Designing a nanobody against a PucR family regulator from Nocardia

A largely helical protein surface poses an awkward chemical problem: most of its backbone is already hydrogen-bonded, so a binder must work mainly with side chains. On the Nocardia PucR family transcriptional regulator, the site mixed nonpolar proline, alanine and leucine with glutamines and charged residues. A binder had to cover the nonpolar groups without leaving their polar neighbours short of water or partners.

Target sequence: MEYTLARSGAARADLAAVLNPLDDQPQLAQTLELYLDTDFNQLATARALYVHRNTVTYRLSRIHELTGFDPASTAGAVQLAAARMARRIHSGHFTG

Starting nanobody: EVQLQASGGGFVQPGGSLRLSCAASGYTFYLYAMGWFRQAPGKEREFVSAIMGFGGGRTYYADSVKGRFTISRDNSKNTVYLQMNSLRAEDTATYYCAPIVYLDDDPYNFRVLYWGQGTQVTVSS

Co-folded model of the target and the binder:
């Protein structure tokens, strides 16, 4: 692959930033975490959150709008999972 | 089975400090926001603070504790903490931790999933 560690680090930081719009949307952030952890299962996500499945469908469409990646598509879900991983690495230096 | 064990309470003089801990098990800790709540005798249980599950998670505080209390978590230990400084007599209560789910974009609009045993904090001269 063509890139250096410096480019790799910058690409990871850009990927981590994909989730920044969810910082003020706790219900969306929490919904995404459970969706990714349930292997992209909307019904299992709804059960874990104690909400109707339609609420999960709506929240996933909001996540798509805010991040630019569609959780309901395989490619989008993979990108969001990668962003979550990058976010955990990027923010791991400190916890308030 | 879900278990929530709050500890670190005790007796302290006004102006003093305490650090509460809450160890959690029986569910996927890092997926859920965690809240601290307190209940004084004869009063309803009230929100104190919350922290999101993401690394570097956003924190929220009741106005009465802002600037004095700091919530944190260690996902590797399945533990949430509450550092309480500049304690006042009004902070006397039983303190509980709980996993919460958010109902909308209001960080104060949530459902508590489980309650554990609390730890007593008593602030008196």

All structures and outcomes here were computed from a structural model, and are plausible but experimentally untested. Numbering is sequential along each chain, not by an antibody scheme.

At the start, the nanobody's CDR1 lay against target E33, L34, D37 and R88, and CDR2 against target P26, A29 and E33. CDR3 ran from target P26, Q27 and Q30 to L49, Y50 and R59. Each design was made from the best so far, called the incumbent, and compared with it.

1. With M52Y, predicted affinity increased. The CDR2 methionine had rested against target P26. Tyrosine kept that contact and added a hydrogen bond to the backbone of target D23, while binder F54 gained contacts with target L19 and R87. A flat ring with a polar tip probably suited a proline bordered by accessible backbone. This design became the incumbent.

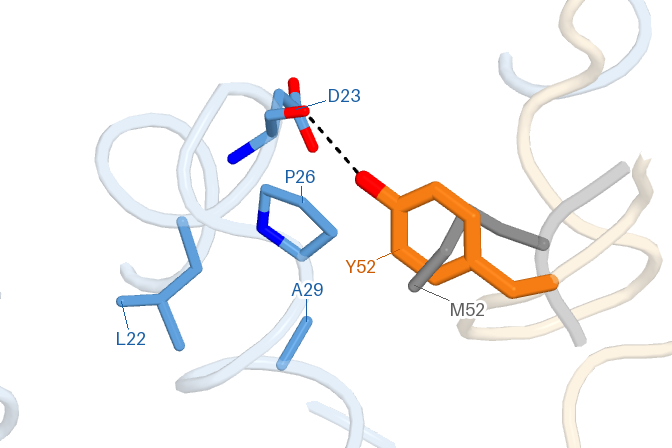
M52Y beside target L22, D23, P26 and A29, with the old side chain gray, the new one orange and target residues blue. These views use one predicted model apiece and draw its polar contacts as dashes; the text follows the consensus of the predictions, so the two can differ.

2. Y102H+D104Y+D105R+P107I made a far poorer predicted binder. In the incumbent's CDR3, Y102 lay against target P26 and Q27 and formed a backbone hydrogen bond to target Q30. Binder D105 made a backbone bond to target Q27, while D104 and P107 only grazed the surface. The variant could not be placed reliably, so no single change could be blamed, and the set was discarded.

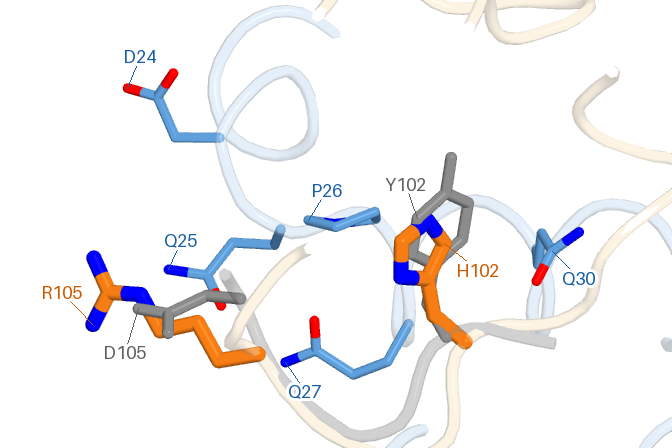
Y102H and D105R near target D24, Q25, P26, Q27 and Q30.

3. The design carrying F54W+G56D+I100L+D105W was predicted to bind better. In CDR2, W54 kept phenylalanine's contacts with target A29 and E33 but exchanged L19, R84 and R87 for P26 and Q30. Binder position 56 had no lasting contact before or after, and CDR3 positions 100 and 105 kept their backbone hydrogen bonds to target Q30 and Q27, respectively. A broad indole lying along the helix was a plausible source of the gain, although its share was not isolated. All four changes entered the incumbent.

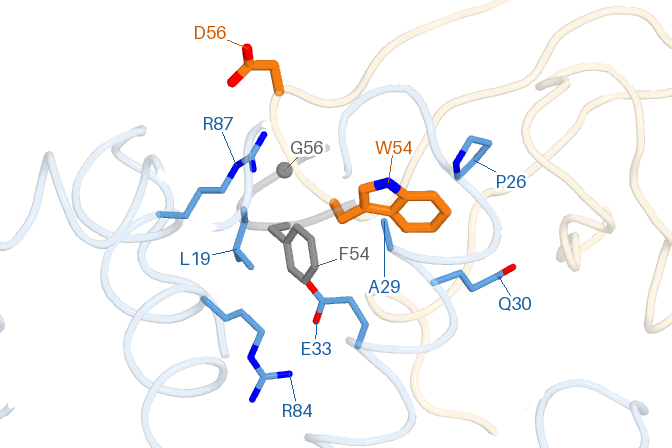
F54W and G56D, with target residues including P26, A29, Q30 and E33.

4. On making W54H, predicted affinity fell sharply. Histidine still reached target P26 and A29 but lost tryptophan's contacts with Q30 and E33. The smaller, more polar ring apparently could not span successive turns of the helix, and W54 stayed.

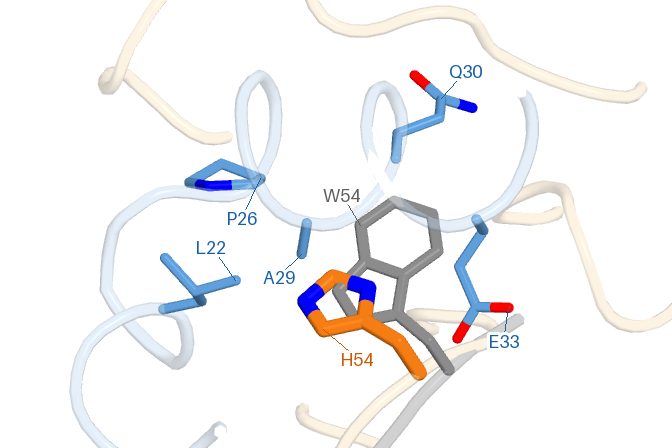
W54H beside target L22, P26, A29, Q30 and E33.

5. Y32R+A33E+Y52F+Y102W decreased predicted affinity. Binder Y32 had touched target L34 and hydrogen-bonded to the backbone of target A48. Arginine instead formed a salt bridge with target E33, but came close to the like charge of target R88. The binder's new glutamate and W102 both packed against target Q30, and F52 added target A29.

Elsewhere, binder L31 lost target E33 and D37, and binder W54 left target P26 while gaining L19, L22 and D23. Repulsion and disturbed packing may have outweighed the new contacts. None of these changes was kept.

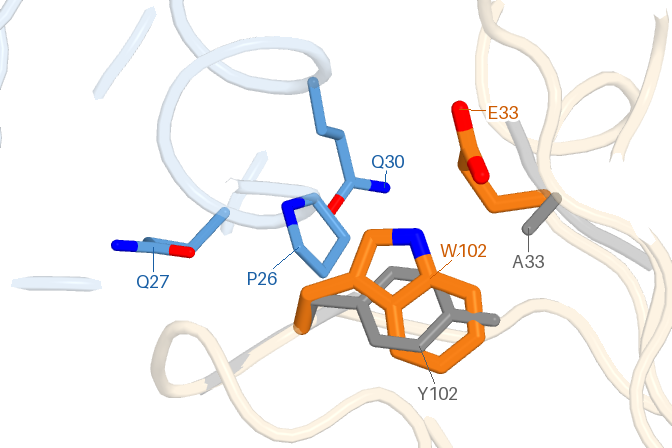
Y102W and A33E near target P26, Q27 and Q30.

6. R58F was expected to hurt binding greatly. In the incumbent, this CDR2 arginine lay against target D23, hydrogen-bonded to its backbone and formed a salt bridge with target D24. Phenylalanine preserved only the packing. Binder W54 also traded target P26 and Q30 for L19 and L22, and binder Y114 lost its hydrogen bond to target Y50.

A bond from binder Y52 to the target D23 backbone, absent in this incumbent, reappeared without making up the loss. The acidic patch seemed to need a positive hydrogen-bond donor, so R58 remained.

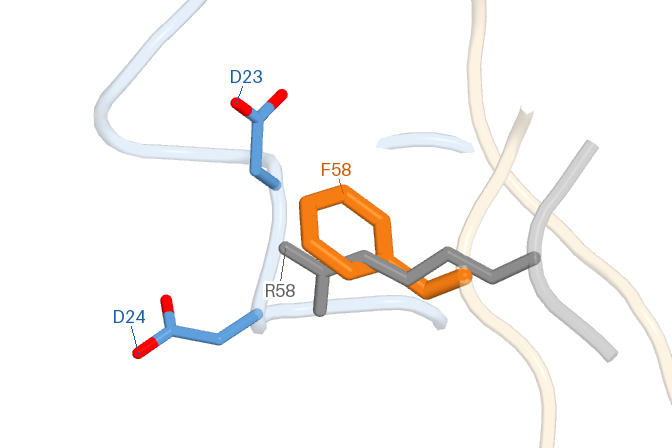
R58F beside target D23 and D24.

7. With W54Y, the nanobody was predicted to bind much worse. Tyrosine held target A29 and E33 but gave up P26 and Q30. Like histidine, it covered only part of tryptophan's footprint, which suggested that the breadth of the ring system mattered and that being aromatic was not enough. The incumbent stood.

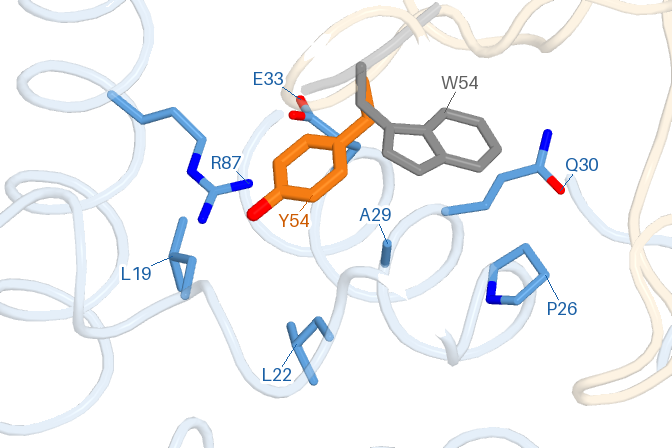
W54Y among target residues including P26, A29, Q30 and E33.

8. Y114R left predicted affinity about the same. The CDR3 tyrosine had hydrogen-bonded to target Y50, which arginine merely brushed. That bond was apparently worth little, as often happens when water can satisfy both partners. Y114 was retained.

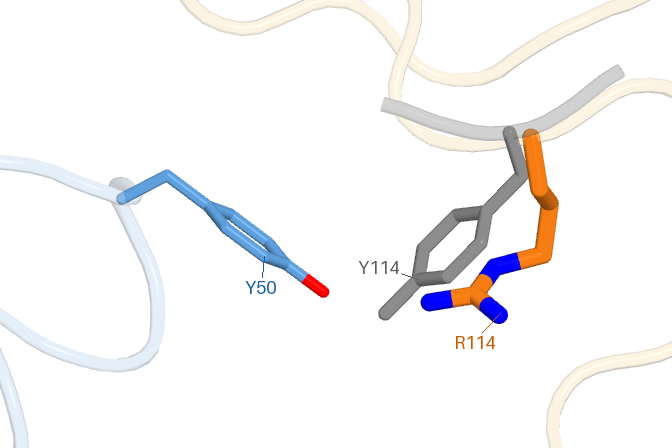
Y114R beside target Y50.

9. After L103T, predicted affinity fell steeply. This CDR3 leucine had made a backbone hydrogen bond to target R59, and the variant had no dependable modelled position. Threonine has the same backbone groups, so the contact alone did not explain the loss. Its polar, beta-branched side chain may have favored another loop shape. L103 stayed.

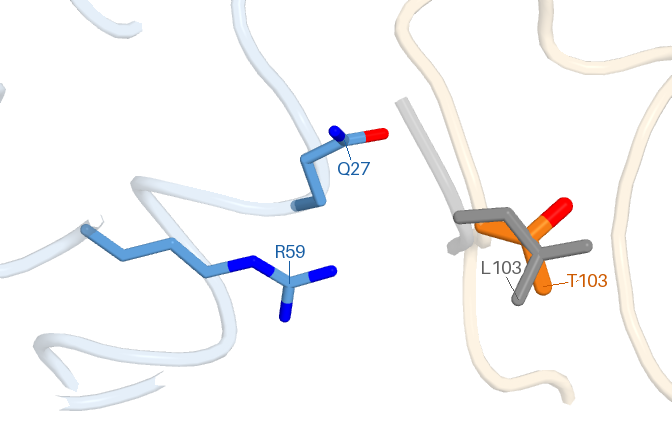
L103T near target Q27 and R59.

10. L31H+Y52M+D104V+W105Y gave a much poorer predicted binder. Binder L31 had packed against target E33, L34 and D37, and Y52 against target P26. In CDR3, D104 made only glancing contact and W105 supplied a backbone bond to target Q27. No trustworthy complex emerged for the variant. Undoing the favorable M52Y probably contributed, but its effect could not be separated from the others. All four were dropped.

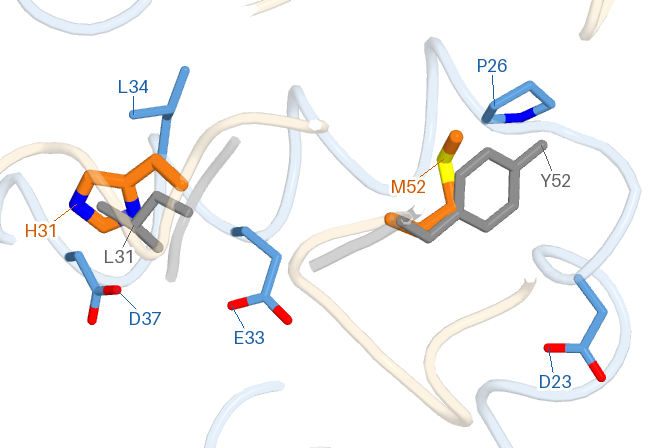
L31H and Y52M with target D23, P26, E33, L34 and D37.

11. Predicted affinity decreased greatly with Y30R+Y32D+R58I+Y114F. Binder Y30 had hydrogen-bonded to target D37 and leaned on target R88, whereas arginine only skimmed target L34. Binder D32 lost tyrosine's contacts and put a negative charge against target E33. Binder I58 still touched target D23 but lacked arginine's hydrogen bond and salt bridge, and F114 lost the bond to target Y50.

The whole nanobody shifted, and its L31 came away from target E33, L34 and D37, although its Y52 and W54 picked up contacts. A poorer charge match in both CDR1 and CDR2 was a likely cause. The incumbent was unchanged.

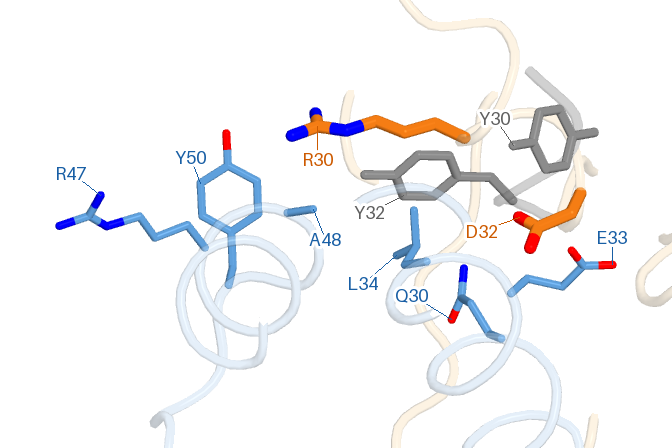
Y30R and Y32D near target E33, L34, A48 and Y50, with the old binder laid onto the new pose.

12. R111K made no appreciable difference to predicted affinity. The CDR3 arginine had hydrogen-bonded to the backbone of target Y50. Lysine hardly reached that residue, while binder V101 gained contact with target Q30. Either the bond contributed little or the added packing offset its loss. The incumbent kept R111.

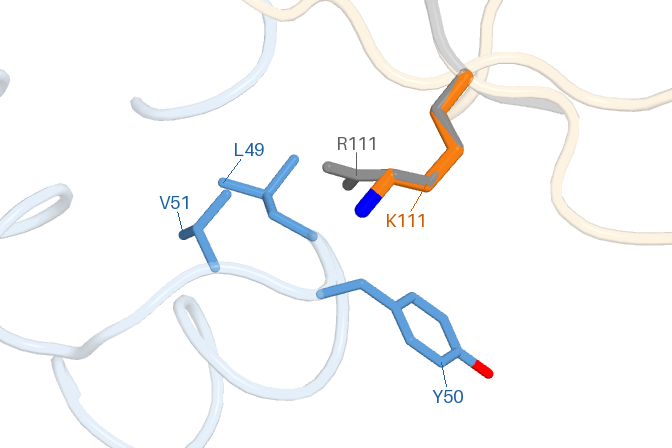
R111K beside target L49, Y50 and V51.

13. Y30S+R58S+W105P+Y108F was predicted to bind far worse. The variant could not be positioned with confidence, leaving only the old contacts as a guide. The serines were probably too short to replace binder Y30 at target D37 and R88, or binder R58 at target D23 and D24. Proline, which constrains the backbone and lacks an amide hydrogen, may have disrupted the bond from binder position 105 to target Q27. Binder Y108 had no persistent contact to lose. Nothing was carried forward.

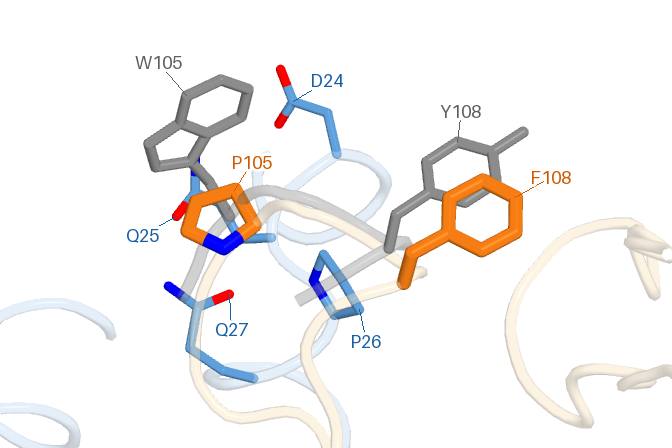
W105P and Y108F near target D24, Q25, P26 and Q27.

14. With V112P, predicted affinity rose. Neither valine nor proline at this CDR3 position held a contact with the target. However, binder L31 gained a backbone hydrogen bond to target Q30, and binder V101 settled against the same glutamine. The benefit was presumably indirect, with proline steadying a loop shape that fitted the site. This design became the incumbent.

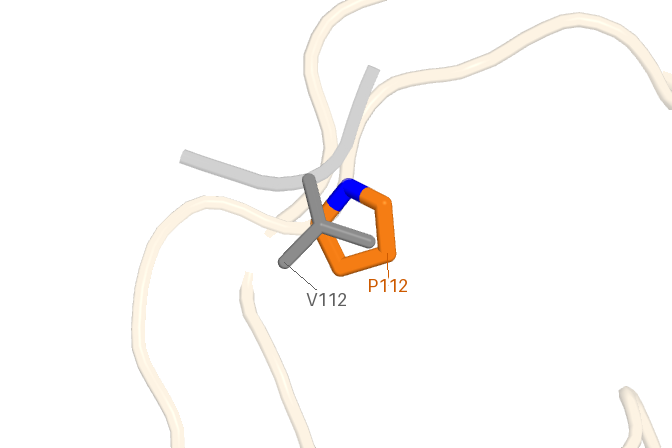
V112P, with no target residue close enough to be drawn.

15. Y52D was expected to hurt binding. Aspartate found no stable contact to replace tyrosine's with target P26, and binder W54 lost that proline too. In CDR1, Y30 left target R88 and L31 lost its backbone bond to target Q30, although binder Y102 gained packing there. A short carboxylate was probably a poor cover for a nonpolar ring near acidic residues. Y52 was kept.

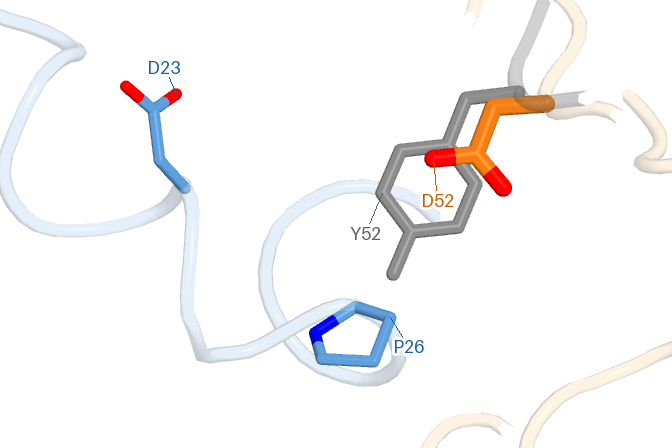
Y52D beside target D23 and P26.

16. L100N brought a large fall in predicted affinity. Leucine, like the original isoleucine, had made a backbone hydrogen bond to target Q30, but no reliable arrangement was found with asparagine. That contact did not account for a side-chain preference. A hydrophobic residue may have been needed to support CDR3 from within, and L100 remained.

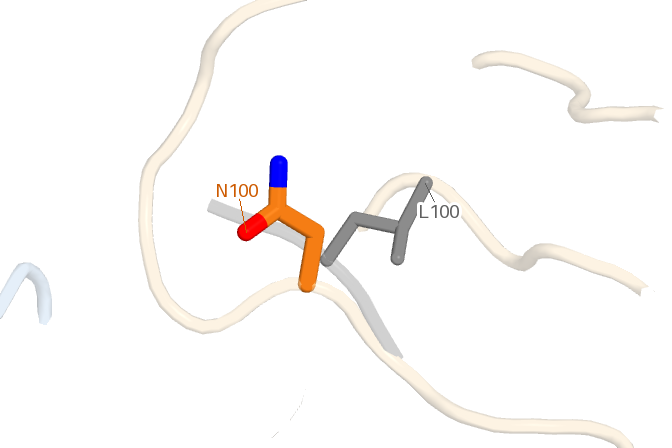
L100N, with the variant laid onto the earlier design's pose and no target residue near enough to be drawn.

The best design overall was design 14, which carried M52Y+F54W+G56D+I100L+D105W+V112P. It was a far better predicted binder than the starting nanobody, and its interface was modelled with confidence.

Final sequence: EVQLQASGGGFVQPGGSLRLSCAASGYTFYLYAMGWFRQAPGKEREFVSAIYGWGDGRTYYADSVKGRFTISRDNSKNTVYLQMNSLRAEDTATYYCAPLVYLDWDPYNFRPLYWGQGTQVTVSS

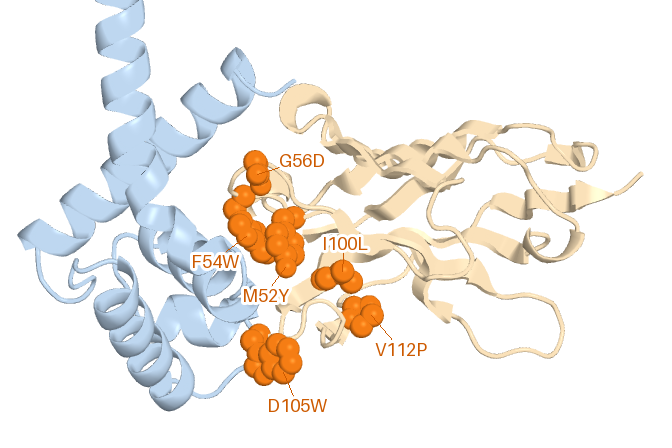
The final complex, with the target pale blue, the binder pale orange and side chains that differ from the start as orange spheres.

For this target, the predictions favored aromatic cover over the helix from P26 to E33. Tyrosine at binder position 52 did better than methionine or aspartate, tryptophan at 54 did much better than histidine or tyrosine, and Y102 joined them around target P26. Beside this patch, they favored arginine at binder position 58, facing target D23 and D24. Binder Y30, L31 and Y32 extended the interface to target L34, D37, A48 and R88, though these positions were altered only in combinations.

CDR3 supplied backbone hydrogen bonds from positions 100, 102, 103 and 105 to target Q27, Q30 and R59, and its shape appeared to matter. The predictions favored hydrophobic residues at binder positions 100 and 103 and proline at 112, while tolerating lysine at 111 or arginine at 114, near target Y50. They weighed against small polar residues at binder positions 100 and 103, smaller rings at 54, loss of the positive charge at 58, and carboxylates near the target's acidic residues.